A glutamate sits in a loop just past an exposed strand of the YopE chaperone SycE from Vibrio, the target of this 80-residue minibinder. All structures and binding effects here are predictions and may be mistaken.

Target: MDSLLNVVALFCEKVGLPHPTEEKDVFTFIIEEQEINITQLPAGHLLMFSTLPDHYIENYHQIEIYSNNLYKPSIGWSQDAYAWVMWNRQPFEHLDINTIYQQAFNLSEGYAQASIKATREPVPEPQMNNLFSTAIKA

Starting binder: DNAQYFWVKIGKYTMRVERFRNKDGNIVLIIDFLDKETGEVARYIVEFDEKLNVLSVSDVPKKYQKVLAKVIYSVLSMPQ

Predicted starting complex, target first:
């Protein structure tokens, strides 16, 4: 496995998406409301990351993530995203469709743990009828 | 250009969202939508001003409005 586009194609096959055909530095997915960004960083390594909500929550760095699997995710601060991120990484040299999916699954499980353990208040869902009913007049 | 792309899978729905700013500085989302259960295919376009007021939105069938709203707000909340 020697290109990010090929890795992304395998990921898309596993999750039931049409795969992208253009080279990009980062591919952004939303899988069942979970943001997953897939990139190569450093060279030869598959990095997956998700931005954690509420960048002002400082206790993210104290949260322990439990994982029974390889690719245990970590939490870090990203200045570029101005956000906390959940991330994991593996080398390209042993990738197949199952190890790629396992990395994404482990990331999603870590994200869920961090979201539950963070000290924050629930955010109400946006009202959907406002989006589609008021915009038609414009 | 300045376009970003989001590949979305929620249950039986798949979408590819393109987000960019047009020449007026408005945020445009172009959503290529597929309902994998019915085979229904559509393209929806939503436009927001710089303050995120809705300027226009395609006519979306009622059955898809909830999932599209979630995707639209999720995409708008992501950086850049």
């Amino acid at each position: 496995m020697d290109s990010l586009l090929n890795v992304v194609a395998l990921f898309c096959e596993k999750v039931g998406l049409p795969h992208p055909t253009e080279e990009k530095d980062v591919f952004t997915f939303i899988i069942e409301e979970q943001e997953i960004n897939i990139t190569q960083l450093p060279a030869g390594h598959l990095l997956m990351f998700s931005t954690l909500p509420d960048h002002y929550i400082e206790n993210y760095h104290q949260i322990e993530i439990y994982s029974n699997n390889l690719y245990k995710p970590s939490i870090g601060w990203s200045q570029d995203a101005y956000a906390w991120v959940m991330w994991n990484r593996q080398p390209f040299e042993h990738l197949d469709i199952n190890t790629i999916y396992q990395q994404a699954f482990n990331l999603s499980e870590g994200y869920a743990q961090a979201s539950i353990k963070a000290t924050r208040e629930p955010v109400p869902e946006p009202q959907m009828n406002n989006l589609f009913s008021t915009a038609i007049k414009a | 250009d300045n376009a970003q792309y989001f590949w979305v899978k929620i249950g039986k729905y798949t979408m590819r969202v393109e987000r960019f700013r047009n020449k007026d500085g408005n945020i445009v989302l172009i959503i290529d939508f597929l309902d994998k259960e019915t085979g229904e295919v559509a393209r929806y376009i939503v436009e927001f001003d710089e303050k995120l007021n809705v300027l226009s939105v395609s006519d979306v069938p009622k059955k898809y409005q909830k999932v599209l709203a979630k995707v639209i707000y999720s995409v708008l909340s992501m950086p850049q």

That glutamate is the target's Glu32. The binder's first strand pairs with the target strand leading to it, while a binder helix and nearby residues cover the target's Met128, Leu131 and Phe132. Each mutant is compared with the baseline, the best design so far. Replacements are always in the binder, and the residues they touch are the target's.

## Mutant 1

Q: What do Tyr5Phe, Val8Phe, Lys9Leu and Lys66Glu do? Tyr5 touches Lys24, Val8 Ile30, and Lys66 Met128. Lys9 lies against Val15 and Leu17, pairs its backbone with Ile30 and Glu32, and salt-bridges Glu32.

A: They are expected to reduce affinity sharply, and no reliable complex emerges. Leucine cannot form the salt bridge, one possible cause.

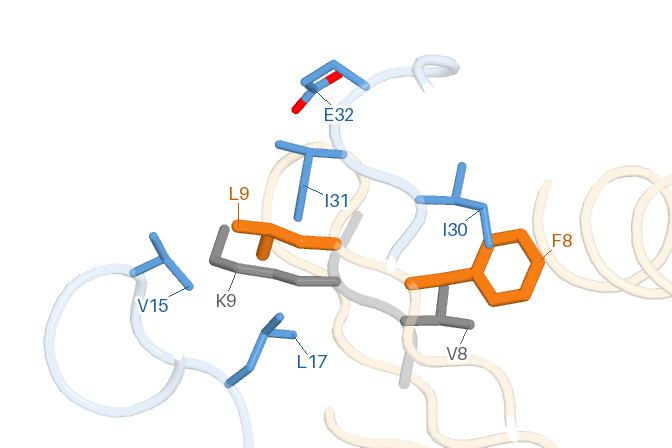
Lys9Leu and Val8Phe near Leu17, Ile30 and Glu32, with old side chains gray, new ones orange and target residues blue. The close-ups each come from a single predicted structure, whose polar contacts are dashed; the description keeps to bonds found in a majority of the models.

## Mutant 2

Q: What about Tyr5Phe, Ile10Glu, Val54Met and Lys66Arg? Besides the Tyr5 and Lys66 contacts, Ile10 grazes Glu32 and Glu33, and Val54 meets Leu131 and Ala135.

A: This is a far poorer predicted binder, with uncertain placement. Glu10 may be repelled by the neighboring target glutamates.

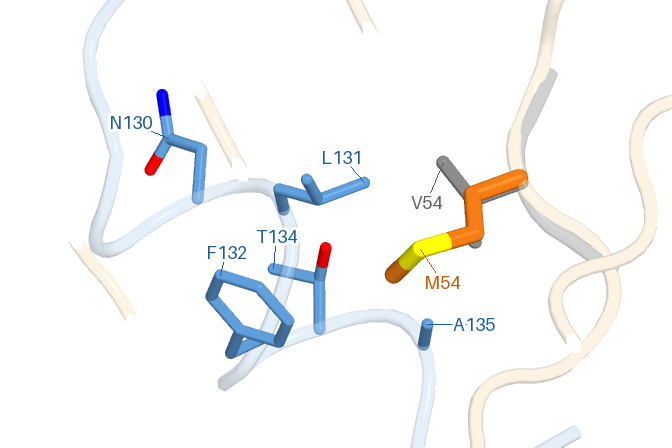
Val54Met, overlaid on the baseline pose, near Leu131 and Ala135.

## Mutant 3

Q: How do Gln65Glu and Ile72Leu fare? Both are helix positions, with Gln65 against Phe132 and Ile72 against Leu131.

A: The pair is expected to reduce affinity. Glu65 keeps Phe132, but Leu72 trades Leu131 for Phe132. Lys66 loses Met128, while Phe6 gains Ile30. The helix may sit less snugly on this hydrophobic patch.

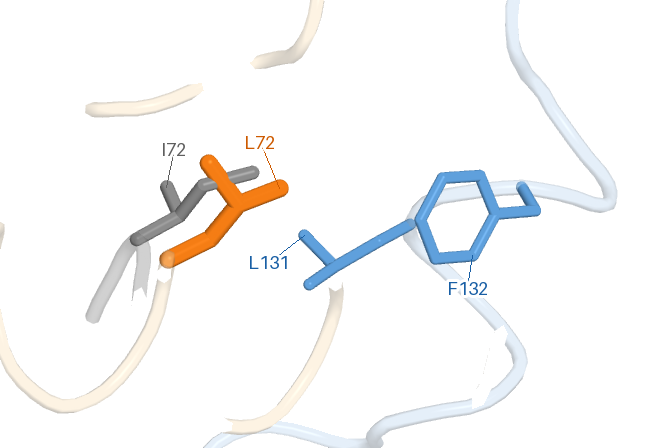
Ile72Leu beside Leu131 and Phe132.

## Mutant 4

Q: What follows from Lys9Phe and Leu55Val? Lys9 bridges to Glu32, while Leu55 has no lasting target contact.

A: The result is a much poorer predicted binder without a dependable pose. Lys9Phe is the likelier cause, since a ring cannot supply lysine's charge.

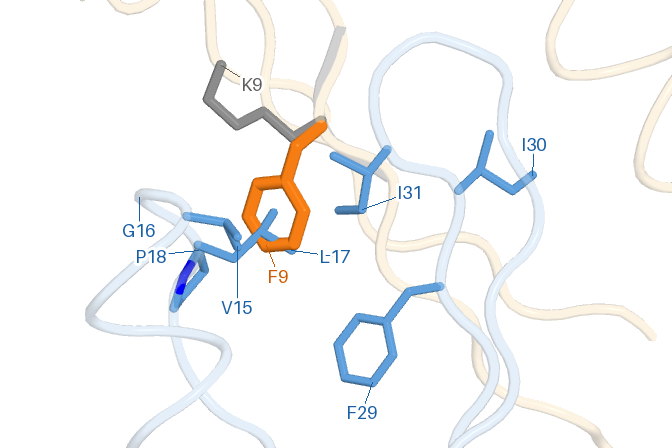
Lys9Phe, overlaid on the baseline pose, near Val15, Leu17 and Ile30.

## Mutant 5

Q: What do Asp1Ser, Val8Ile, Ile10Lys and Ser74Arg bring? Asp1 makes no stable contact, Val8 rests on Ile30, Ile10 skims Glu32 and Glu33, and Ser74 brushes Ile30.

A: They are expected to enhance affinity, and all enter the baseline. Ile8 keeps Ile30. Lys10 and Arg74 both salt-bridge Glu33, which Lys70 releases. Arg74 also hydrogen-bonds to Glu33's backbone and touches Ile30, which Met78 leaves. Positive charge plausibly suits this acidic loop, though no replacement is isolated.

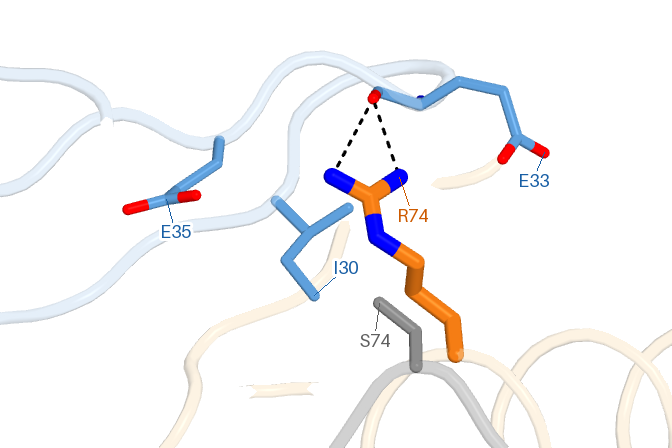
Ser74Arg near Ile30, Glu33 and Glu35.

## Mutant 6

Q: What happens with Phe6Leu, Lys9Ala, Lys10Glu and Tyr73Val? Phe6 touches Thr28, Tyr73 touches Pro126, and the lysines pair with Glu32 and Glu33.

A: Expected affinity falls steeply, and no credible pose remains. Removing one positive charge and reversing the other probably disfavors the acidic loop.

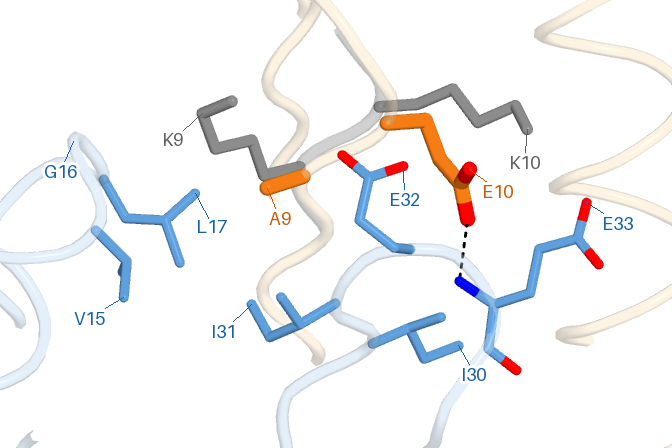
Lys9Ala and Lys10Glu near Glu32 and Glu33.

## Mutant 7

Q: How about Ile8Leu, Phe48Leu, Asp59His and Ala69Tyr? Ile8 contacts Ile30, Phe48 Leu131, and Ala69 Met128, while Asp59 salt-bridges Lys137.

A: This is a far poorer predicted binder. Leu8 keeps Ile30, and Tyr69 spreads across Met128, Leu131 and Phe132. However, Leu48 and His59 lose their partners, and Arg74 loses its salt bridge. Tyrosine's extra packing apparently cannot compensate, or its bulk crowds the patch.

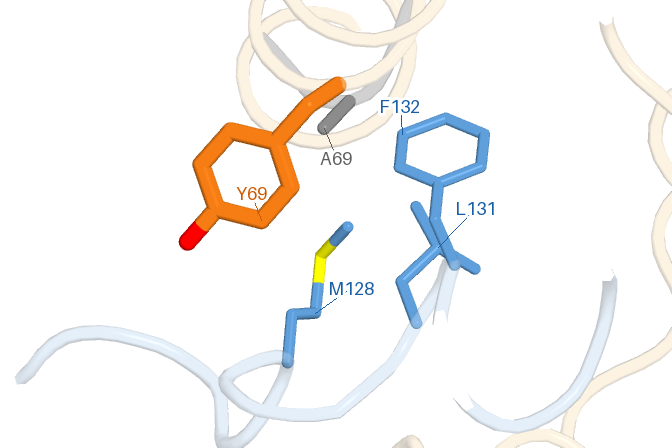
Ala69Tyr beside Met128, Leu131 and Phe132.

## Mutant 8

Q: What comes of Ile8Met, Val46Ile, Phe48Leu and Val54Ala? Ile8 lies on Ile30, Phe48 and Val54 press on Leu131, and Val46 just reaches it.

A: They are expected to reduce affinity greatly, leaving the binding mode unresolved. Smaller side chains at 48 and 54 may leave Leu131 poorly covered.

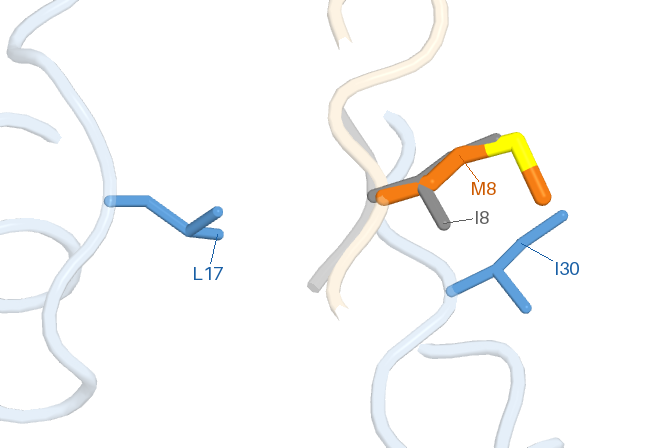
Ile8Met near Leu17 and Ile30.

## Mutant 9

Q: What is the effect of Lys9Asn, Lys36Ser, Val57Phe and Tyr73Phe? Lys9 pairs with Glu32, Lys36 hydrogen-bonds to Gly16's backbone, Val57 meets Phe132 and Ala135, and Tyr73 meets Pro126.

A: A much poorer predicted binder results, with no trustworthy pose. Asparagine is polar, but probably lacks the length and charge that position 9 needs.

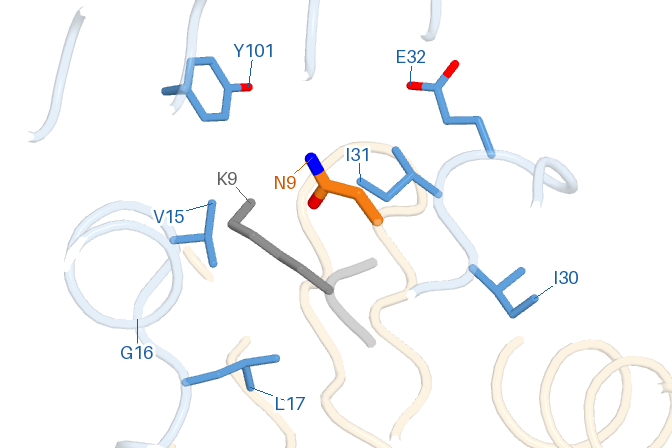
Lys9Asn near Val15, Leu17 and Glu32.

## Mutant 10

Q: Where do Ile8Phe, Lys9Leu, Lys10Pro and Ile45Glu lead? The first three positions face Ile30, Glu32 and Glu33, while Ile45 has no regular contact.

A: They are expected to reduce affinity markedly, and the model finds no convincing complex. Both lysine charges disappear, and proline may distort the pairing strand.

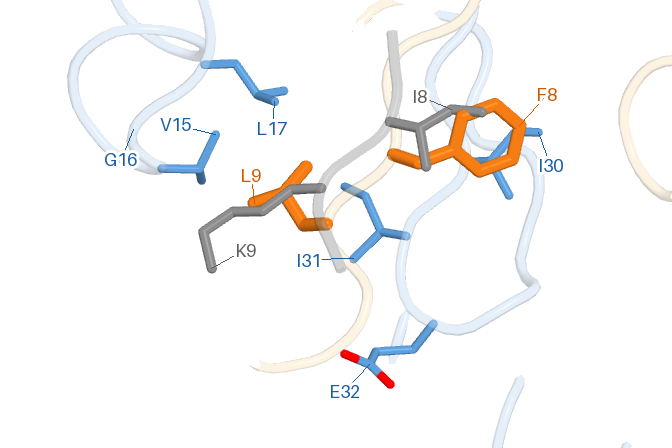
Lys9Leu and Ile8Phe near Leu17, Ile30 and Glu32.

## Mutant 11

Q: What do Arg16Glu and Lys23Glu change? Arg16, in the second strand, and Lys23, in a loop, have no persistent target contacts.

A: This is a better predicted binder and becomes the baseline. Glu16 grazes Pro18, Glu23 stays clear of the target, and Met78 regains Ile30. These small shifts do not explain the gain.

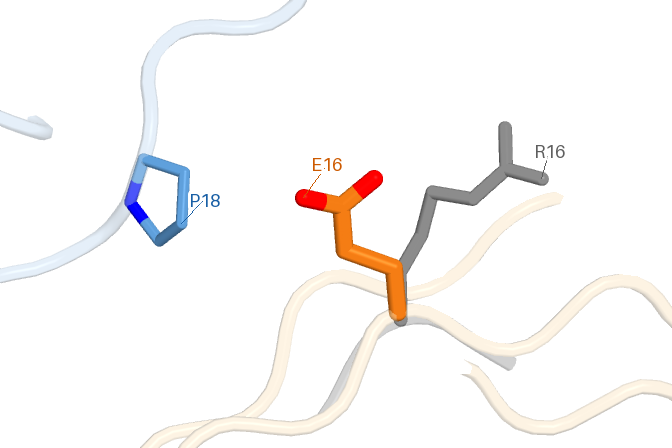
Arg16Glu beside Pro18.

## Mutant 12

Q: How do Ile8Ala, Lys10Arg, Glu16Ala and Pro79Lys compare? Ile8 sits on Ile30 and Lys10 bridges to Glu33. Glu16 brushes Pro18, and Pro79 brushes Thr51 and Ala81.

A: They are expected to reduce affinity substantially. Arg10 keeps its bridge and adds packing and a backbone hydrogen bond with Glu32, but Lys9 loses its bridge. Ala8 scarcely reaches Leu17 and Ile30, and Ala16 and Lys79 lose contact. Thinner packing and Lys9's lost bridge may both contribute.

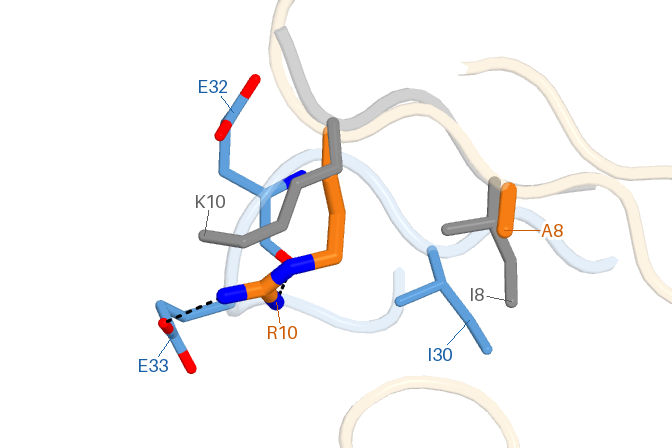
Lys10Arg and Ile8Ala near Ile30, Glu32 and Glu33.

## Mutant 13

Q: What about Tyr5Thr, Phe6Leu, Tyr73Phe and Arg74Lys? Tyr5 touches Lys24, Phe6 Thr28, and Tyr73 Met128 and Leu131. Arg74 now holds Glu33 through a hydrogen bond to its backbone.

A: Predicted affinity is about unchanged, so the baseline stays. Thr5 only skims Lys24 and Thr28, Leu6 covers Thr28 and Ile30, Phe73 meets Pro126 and Met128, and Lys74 rests on Ile30. Gains and losses may balance.

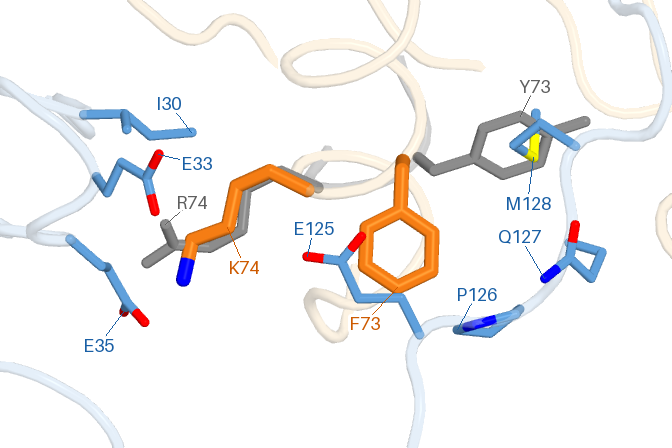
Tyr73Phe and Arg74Lys near Ile30, Glu33, Pro126 and Met128.

## Mutant 14

Q: What do Phe6Gly and Lys10Tyr do? Phe6 lies against Thr28, and Lys10 salt-bridges Glu33.

A: They make a far poorer predicted binder whose position is uncertain. Glycine removes packing and may loosen the strand, while tyrosine removes the charge. Either could be responsible.

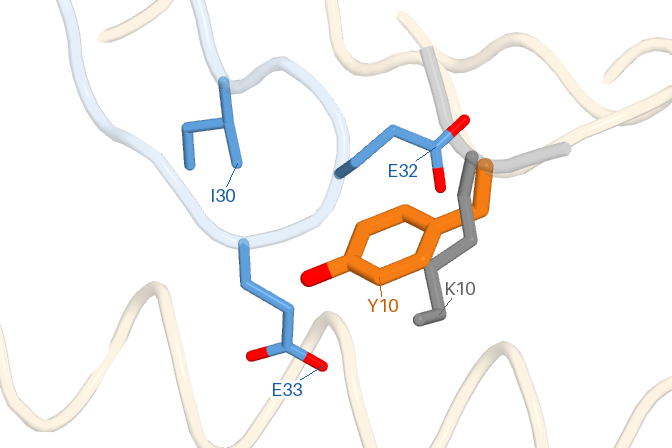
Lys10Tyr near Ile30, Glu32 and Glu33.

## Mutant 15

Q: How do Tyr5Asn and Pro79Tyr fare? Tyr5 leans on Lys24, and Pro79 lightly touches Thr51 and Ala81.

A: Expected affinity holds roughly level, and neither is kept. Asn5 touches and hydrogen-bonds to Lys24, while Tyr79 makes no stable contact. Position 5 apparently does not need a ring.

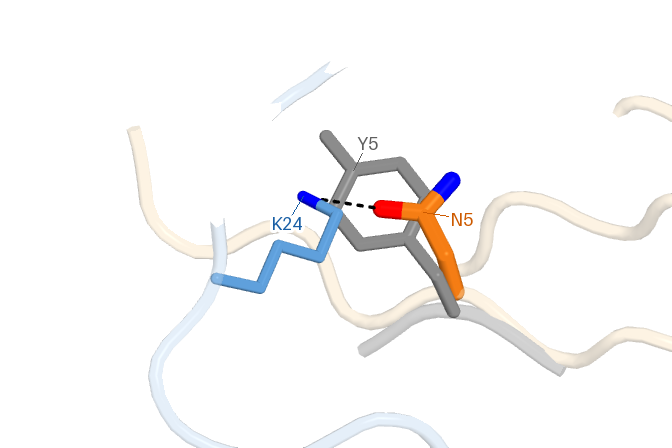
Tyr5Asn beside Lys24.

## Mutant 16

Q: What follows from Lys10Glu, Ser56His, Lys70Tyr and Val75Ile? Lys10 pairs with Glu33, Val75 grazes Ile30, and Ser56 and Lys70 have no lasting contacts.

A: They are expected to reduce affinity. Glu10 hydrogen-bonds to Glu33's backbone but lies against the like charges of Glu32 and Glu33. Tyr70 meets Glu33 and Met128, Ala69 gains Phe132, and Pro79 gains Thr51, while His56 and Ile75 add nothing. Repulsion probably outweighs the added packing.

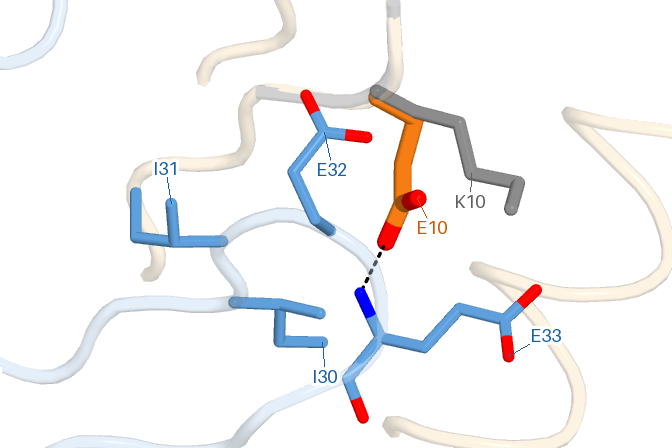
Lys10Glu beside Glu32 and Glu33.

## The resulting design

The overall best is mutant 11, carrying Asp1Ser, Val8Ile, Ile10Lys, Arg16Glu, Lys23Glu and Ser74Arg. It is a far better predicted binder than the start, with a confidently modelled interface.

Final binder: SNAQYFWIKKGKYTMEVERFRNEDGNIVLIIDFLDKETGEVARYIVEFDEKLNVLSVSDVPKKYQKVLAKVIYRVLSMPQ

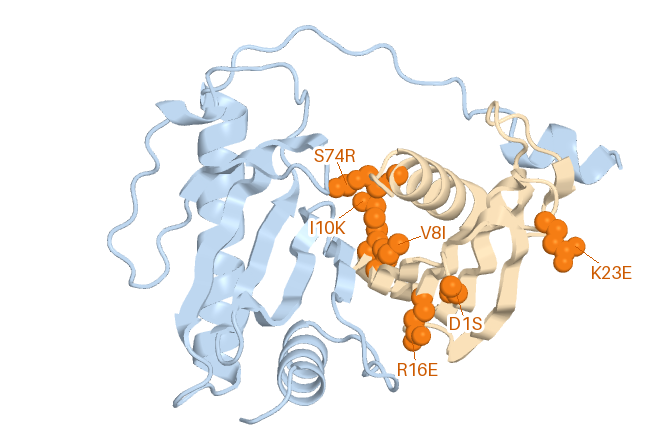
The final complex, target pale blue and binder pale orange, with side chains that differ from the start as orange spheres.

## What the target wants

The predictions favor a binder strand that pairs with the target's Thr28, Ile30 and Glu32. Along it, Trp7, never replaced, contacts Pro20, Lys24, Phe27 and Phe29. A branched hydrophobic residue like Ile8 covers Ile30, and Lys9 and Lys10 meet Glu32 and Glu33, supported by Arg74 or possibly a lysine there. Every mutant lacking Lys9 loses its pose, although each carries other replacements too.

At the target's Leu131 and Phe132, the predictions favor keeping the binder's hydrophobic Phe48, Val54, Val57, Val60 and Ile72, with an aromatic residue at 73 beside Met128. Position 5 accepts small polar residues, and position 6 accepts leucine.

The predictions argue against losing positive charge at 9 or 10, placing glutamate against the acidic loop, shrinking the side chains on Ile30 and Leu131, and putting glycine or proline in the pairing strand.